# Nanobody edits against a streptococcal DUF4649 family protein

The target is a DUF4649 family protein from Streptococcus.

Target sequence: MYELHYTDSYKIDRSLTFEQYSDLTRQFLGCLAIPDYLKVTSFTFNGEELGFQGTLGDVYNFISSDSFPKT

Starting nanobody, numbered sequentially along the chain: EVQLVESGGGLVQPGGSLRLSCAASGFGIRIFITGWFRQAPGQEREFVALIVASDGITDYEDSAKGRFTISRDNAKNTVYLQMNSLKPEDTGVYFCAAAAMNLETGRGSRYWGQGTQVTVSS

Structure prediction before any mutation:
Amino acid sequence: MYELHYTDSYKIDRSLTFEQYSDLTRQFLGCLAIPDYLKVTSFTFNGEELGFQGTLGDVYNFISSDSFPKT
Amino acid sequence: EVQLVESGGGLVQPGGSLRLSCAASGFGIRIFITGWFRQAPGQEREFVALIVASDGITDYEDSAKGRFTISRDNAKNTVYLQMNSLKPEDTGVYFCAAAAMNLETGRGSRYWGQGTQVTVSS
């Protein structure tokens, strides 16, 4: 399970959860009604931090890399 | 500037086949994920299929499994959707979508094509 935490434009912590890699790729390719410039504060796989730093717009490259856990 | 150009839509009878193409144009880009969404009149766009460029992982919505095949020609920056055993419920406008990065700026974005009509009717 993937968890992605970000701070919205009102400085409120928000989270998205994804059970499978396919849920991530479908959502990030499709319509994600969240501004790409918002900072990601945490991105975990099965509770462990993936070491991501950046914005929601930087997530596309991160989840597509060969080192990203896709199982 | 990145542009996605769809082709291959048309009118077919139930049980027929169509092959959709999505050609990405624009130099200095890296495409991460390409896929297809469809939209029937009065409905929201729904996911159909995608392919991850780096490792070729594919994903399909449940009704497409076994009937549709997504593939990528890396040399042409073109993604195909082979649609077999088409049903009336497959009718809609099929949109190509891509998540890509501009290599000069390092900025990622999502890109959408104009859509191609697919009609499955007897």
């Amino acid at each position: 399970m993937y968890e992605l935490h970000y701070t919205d434009s009102y400085k409120i912590d928000r989270s998205l959860t994804f059970e499978q890699y396919s849920d991530l790729t479908r959502q990030f390719l499709g319509c994600l009604a969240i501004p790409d410039y918002l900072k990601v504060t945490s991105f975990t796989f099965n509770g462990e931090e993936l070491g991501f730093q950046g914005t929601l717009g930087d997530v596309y490259n991160f989840i597509s890399s060969d080192s990203f856990p896709k199982t | 500037e990145v542009q996605l150009v769809e082709s291959g839509g048309g009118l077919v009878q139930p049980g027929g086949s169509l092959r959709l193409s999505c050609a990405a144009s624009g130099f200095g880009i890296r495409i991460f994920i390409t896929g297809w969404f469809r939209q029937a009149p009065g409905q929201e766009r729904e996911f159909v299929a995608l392919i991850v460029a780096s490792d070729g992982i594919t994903d399909y919505e449940d009704s497409a499994k076994g009937r549709f095949t997504i593939s990528r020609d890396n040399a042409k920056n073109t993604v195909y959707l082979q649609m077999n055993s088409l049903k009336p419920e497959d009718t809609g406008v099929y949109f190509c979508a891509a998540a890509a990065m501009n290599l000069e700026t390092g900025r990622g974005s999502r890109y959408w094509g104009q859509g191609t009509q697919v009609t499955v009717s007897s």

All structures and outcomes here are computed, with no binding experiments behind them.

## Trial 1: G35M/L50R

G35M/L50R is predicted to destabilize the complex, so the starting design remains the incumbent. Binder Leu50 lies against target Thr25, Arg26 and Leu29, while binder Gly35 only grazes Leu29. The variant cannot be placed reliably. An arginine beside target Arg26 may be repelled, and methionine may crowd Leu29, but either edit could be responsible.

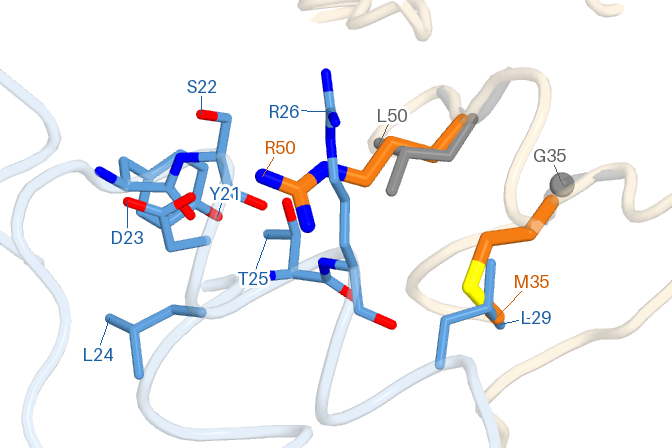
G35M/L50R overlaid on the incumbent's pose, with old side chains gray, new ones orange and target residues, including Thr25, Arg26 and Leu29, blue. Throughout, dashed lines are the polar contacts of just the one model drawn; some don't hold up in repeat predictions, and the text doesn't count them.

## Trial 2: I57Y

I57Y is strongly favored by the calculation and is carried forward. In CDR2, Ile57 rests on target Lys70, whereas Tyr57 reaches Tyr21 on a target helix. Pairing two aromatic rings plausibly buries more surface, enough to outweigh the lost contact between binder Ile33 and target Thr25.

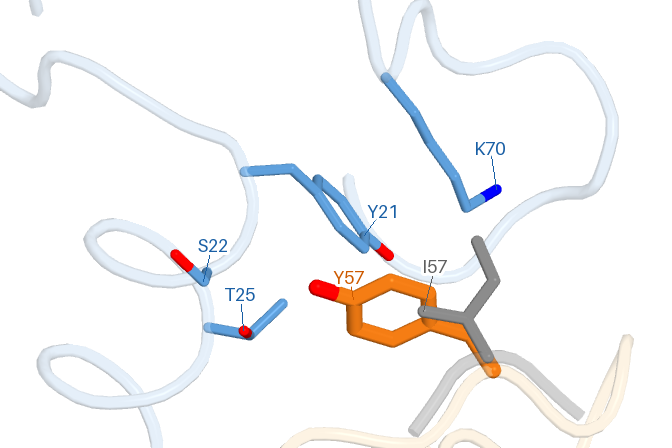
I57Y with target Tyr21, Ser22, Thr25 and Lys70.

## Trial 3: F32L/I33M

F32L/I33M is predicted to stabilize the complex, and both CDR1 edits join the incumbent. Binder Leu32 keeps the phenylalanine's contacts with target Tyr60 and Asn61. Binder Met33 still touches target Leu29 and now extends to Ile63, as a longer, flexible side chain can.

Elsewhere, binder Ser54 gains a hydrogen bond to target Asp66, and binder Tyr57 and Met101 meet target Lys70 and Asn61, respectively. Neither edit can be credited alone.

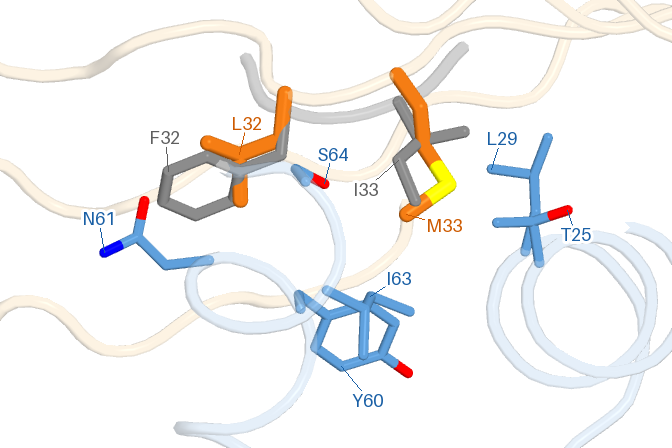
F32L/I33M with target Leu29, Tyr60, Asn61 and Ile63.

## Trial 4: R30N/M33D

R30N/M33D is expected to hurt badly and is dropped. Binder Arg30 has no lasting contact with the target, but Met33 sits against target Leu29 and Ile63. No dependable pose emerges for the variant. Burying a charged aspartate among those hydrophobic groups is the likelier problem, although an effect of R30N on the loop cannot be excluded.

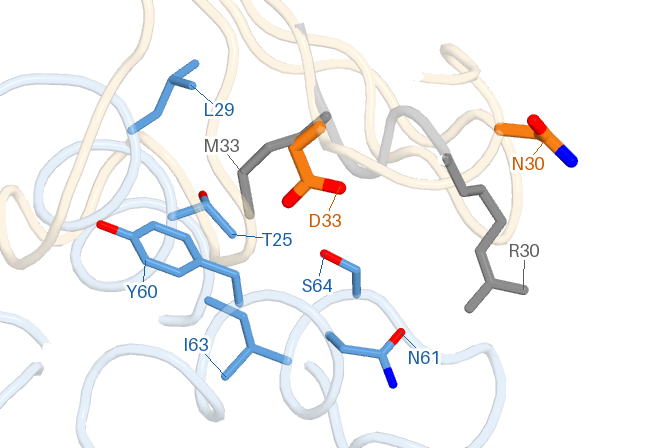
R30N/M33D overlaid on the incumbent's pose, with target Thr25, Leu29 and Ile63.

## Trial 5: A98T/S109D

A98T/S109D is predicted to be tolerated without benefit, so the incumbent stands. Binder residue 98 only brushes target Leu29, whether alanine or threonine. Binder Ser109 skims target Tyr60, while Asp109 lies near the similarly charged target Asp36. Both CDR3 side chains seem too peripheral to matter much.

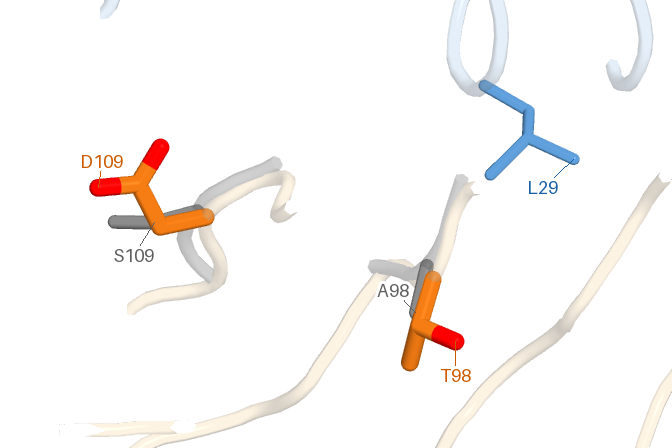
A98T/S109D with target Leu29.

## Trial 6: L32Q/G108H

The calculation disfavors L32Q/G108H, and the pair is set aside. Binder Gln32 stays against target Tyr60 and Asn61 and adds a hydrogen bond to the latter. Binder Gly108 shares a backbone hydrogen bond with target Gly57, which His108 exchanges for packing against Gly57 and Tyr60.

Binder Met101 and Arg107 also lose touch with target Asn61 and Gly57, respectively. The new contacts may not repay a disturbed CDR3, or the cost of stripping water from glutamine.

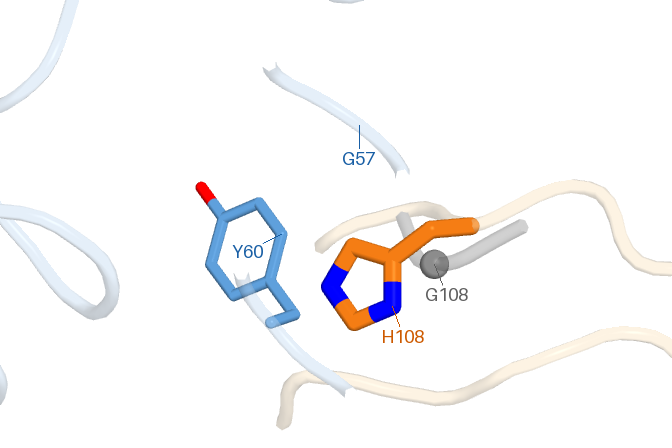
G108H with target Gly57 and Tyr60.

## Trial 7: Y57A

Y57A is predicted to be highly damaging, so the tyrosine stays. Binder Tyr57 spans target Tyr21 and Lys70, whereas alanine hardly reaches Lys70 and misses Tyr21 altogether. Binder Arg107 also leaves target Gly57. Together with I57Y, this single edit suggests that the site rewards a side chain large enough to meet the target's ring.

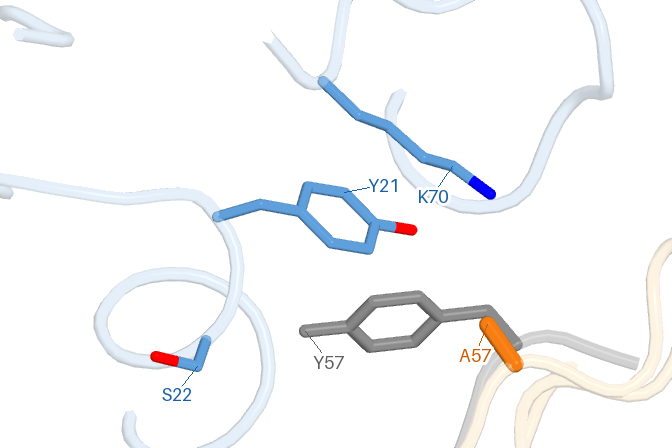
Y57A with target Tyr21, Ser22 and Lys70.

## Trial 8: L32Q/D59R

L32Q/D59R is predicted to destabilize the complex severely and is not kept. In the incumbent, Leu32 contacts target Tyr60 and Asn61, and Asp59 forms a salt bridge with target Arg26. The variant has no trustworthy placement. Reversing the charge probably turns attraction into repulsion, though L32Q, already part of a disfavored pair, may add to the damage.

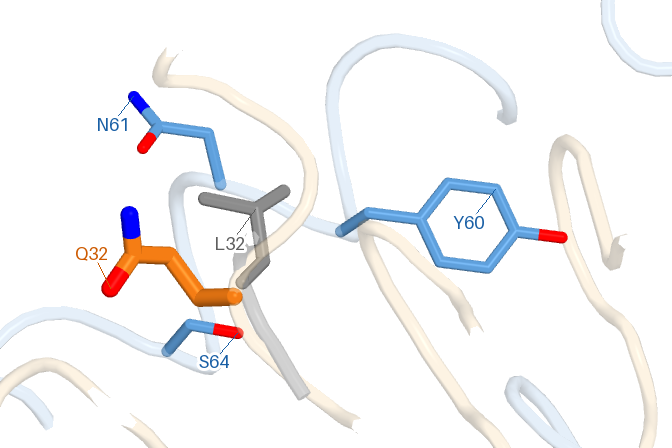
L32Q overlaid on the incumbent's pose, with target Tyr60, Asn61 and Ser64.

## Trial 9: L32V/A97W

L32V/A97W is strongly disfavored, leaving the incumbent in place. Both binder positions keep their partners: target Tyr60 and Asn61 for residue 32, and target Leu29 for residue 97.

The surroundings shift, however. The backbones of binder Gly108 and Arg110 gain hydrogen bonds to target Asp58 and Asp36, while binder Ser54, Tyr57 and Arg107 lose their respective contacts with target Asp66, Lys70 and Gly57. A bulky tryptophan might pry the interface out of register, but the shorter valine could contribute too.

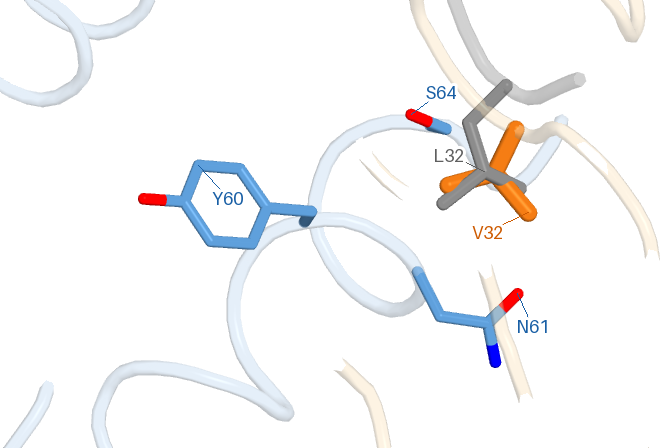
L32V with target Tyr60, Asn61 and Ser64.

## Trial 10: L32H

L32H is expected to hurt and is discarded. Histidine touches target Tyr60 and Asn61, as leucine does, and binder Arg110 gains a hydrogen bond to the backbone of target Leu29. Against that, binder Ser54, Met101 and Arg107 let go of target Asp66, Asn61 and Gly57, respectively. Because this edit comes alone, it is the clearest hint that binder position 32 prefers a nonpolar side chain.

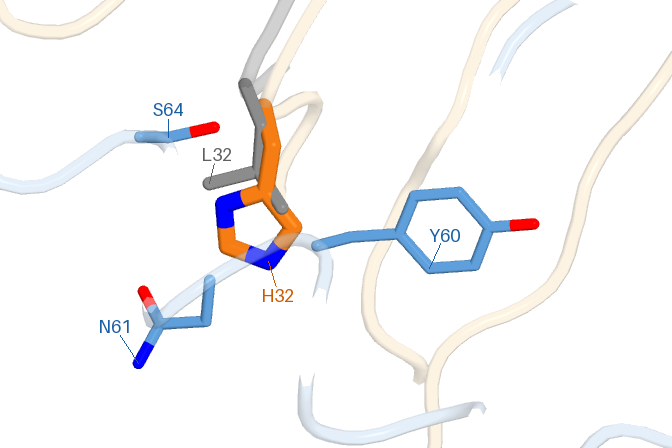
L32H with target Tyr60, Asn61 and Ser64.

## Trial 11: D55N/D59K

D55N/D59K is predicted to be very damaging, and both aspartates are retained. Binder Asp55 pairs with target Lys70, despite lying near target Asp66, and binder Asp59 pairs with target Arg26. The edits remove both negative charges, and no convincing complex is modelled. Both variants with a positive residue 59 fare very poorly, which points to repulsion from Arg26, although neither isolates it.

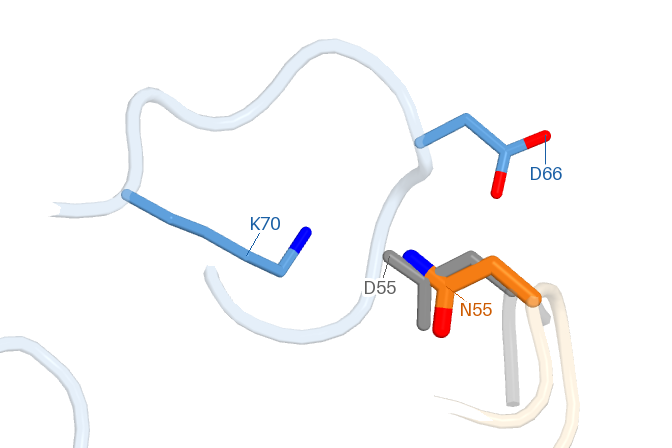
D55N overlaid on the incumbent's pose, with target Asp66 and Lys70.

## Trial 12: S109I

S109I comes out about neutral in the calculation and is not adopted. The serine's glancing contact with target Tyr60 gives way to an isoleucine with no stable partner. Binder Leu32 and Arg110 pick up target Ser64 and Cys31, respectively, and binder Met33 trades target Leu29 for Thr25. Accepting both aspartate and isoleucine suggests that position 109 does little at the interface.

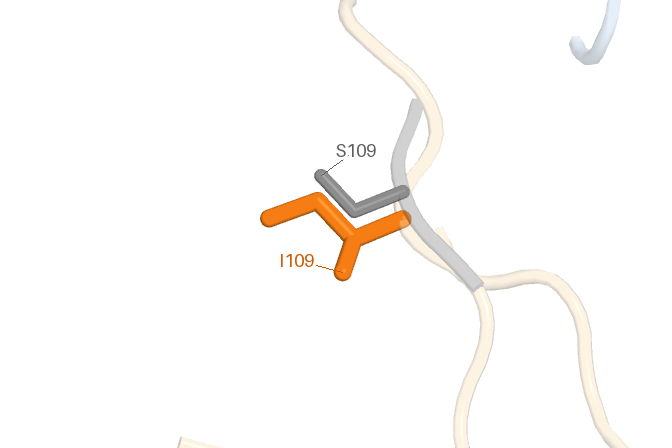
S109I, with no target residue near enough to draw.

## Trial 13: A99I/R110K

A99I/R110K is predicted to destabilize the complex, so the incumbent is unchanged. Binder Ile99 adds target Leu29 to the alanine's contact with target Tyr60.

Binder Arg110 donates hydrogen bonds to the backbone of target Phe28, Gly30 and Leu32, where a helix ends and exposed carbonyls suit a positive group. Lysine keeps these bonds and the contact with target Leu29, but loses the packing against target Leu32 and Tyr60 and the hydrogen bond to that tyrosine. Arginine's broad, flat tip may be missed, or the branched isoleucine may fit awkwardly.

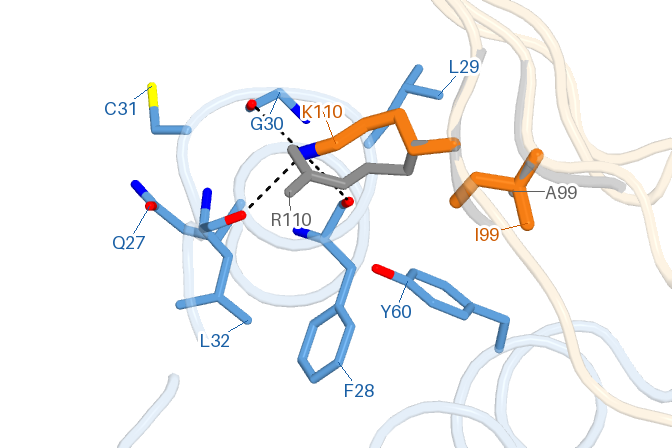
A99I/R110K with target Phe28, Leu29, Gly30, Leu32 and Tyr60.

## Trial 14: L32Y/R110W

The calculation heavily disfavors L32Y/R110W, and neither edit is kept. With no reliable pose, the explanation rests on the old contacts. Tryptophan is uncharged and is unlikely to reproduce binder Arg110's hydrogen bonds to the target backbone. Tyrosine at binder position 32 would also bring extra bulk and a hydroxyl toward target Tyr60 and Asn61.

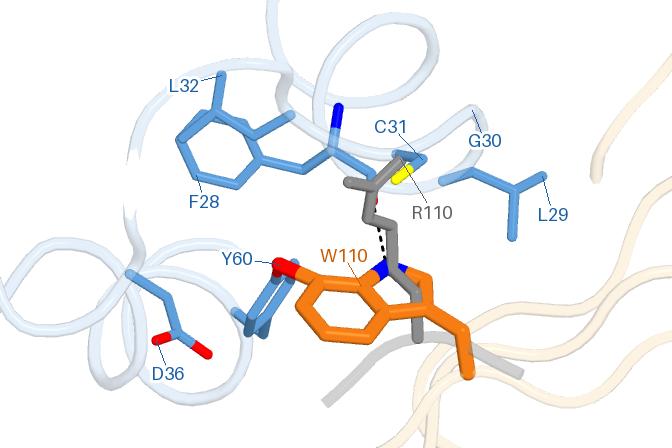
R110W with target Phe28, Leu29, Gly30, Leu32 and Tyr60.

## Trial 15: T34V

T34V is expected neither to help nor to hurt, and the threonine stays. Either side chain makes only marginal contact with target Leu29. The two are similar in shape, so the hydroxyl appears to matter little here.

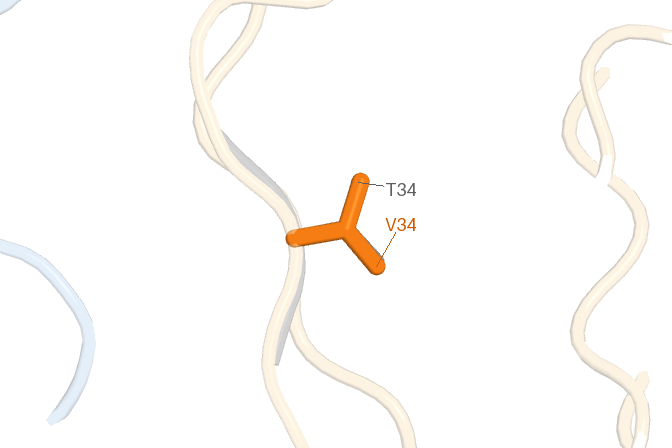
T34V, with no target residue close enough to show.

## Trial 16: L32F/A99L

L32F/A99L is predicted to be advantageous and becomes the incumbent. Binder Phe32, the starting residue, keeps the leucine's contacts with target Tyr60 and Asn61. Where binder Ala99 meets only target Tyr60, Leu99 also reaches Phe28 and Leu29, plausibly filling a hydrophobic gap.

Binder Met33 moves from target Ile63 to Thr25, and binder Met101 and Arg107 lose target Asn61 and Gly57. Those last losses also occur in disfavored variants, so they are a poor guide to outcome. How the gain divides between the two edits is unresolved.

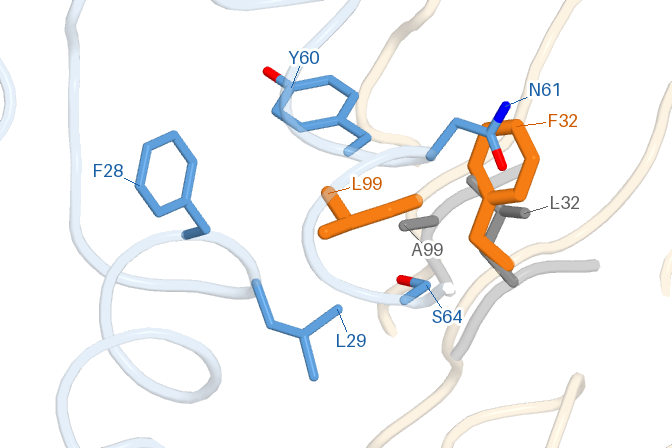
L32F/A99L with target Phe28, Leu29, Tyr60, Asn61 and Ser64.

## The resulting design: I33M/I57Y/A99L

The best design of the series differs from the start by I33M/I57Y/A99L. The calculation strongly favors it over the start and models its interface with confidence.

Final sequence: EVQLVESGGGLVQPGGSLRLSCAASGFGIRIFMTGWFRQAPGQEREFVALIVASDGYTDYEDSAKGRFTISRDNAKNTVYLQMNSLKPEDTGVYFCAALAMNLETGRGSRYWGQGTQVTVSS

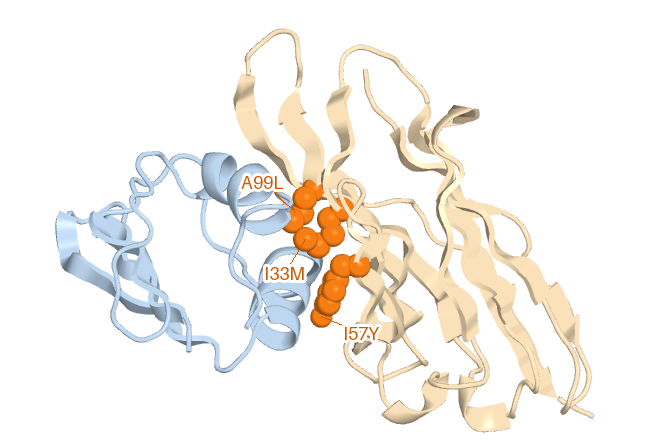
The whole complex, with the target pale blue, the binder pale orange and the side chains changed by I33M/I57Y/A99L as orange spheres.

## What this target wants from a binder

The predictions favor hydrophobic cover around target Leu29, supplied by binder Met33, Phe37, Leu50, a small Ala97 and Leu99. They also favor nonpolar leucine or phenylalanine at binder position 32, against target Tyr60 and Asn61. The best-isolated preference is for a large aromatic at binder position 57, where tyrosine reaches target Tyr21 and Lys70.

Around that core, the favored designs keep binder Asp59 opposite target Arg26, binder Asp55 opposite target Lys70, and binder Arg110 bonded to the backbone of target Phe28 and Leu32. Binder positions 34, 98 and 109 tolerate the substitutions tried.

The calculations argue directly against alanine at binder position 57 and histidine at 32. With less certainty, since these edits come in pairs, they also discourage positive charge at 50 or 59, negative charge at 33, bulk at 35, 97 or 108, and replacing Arg110.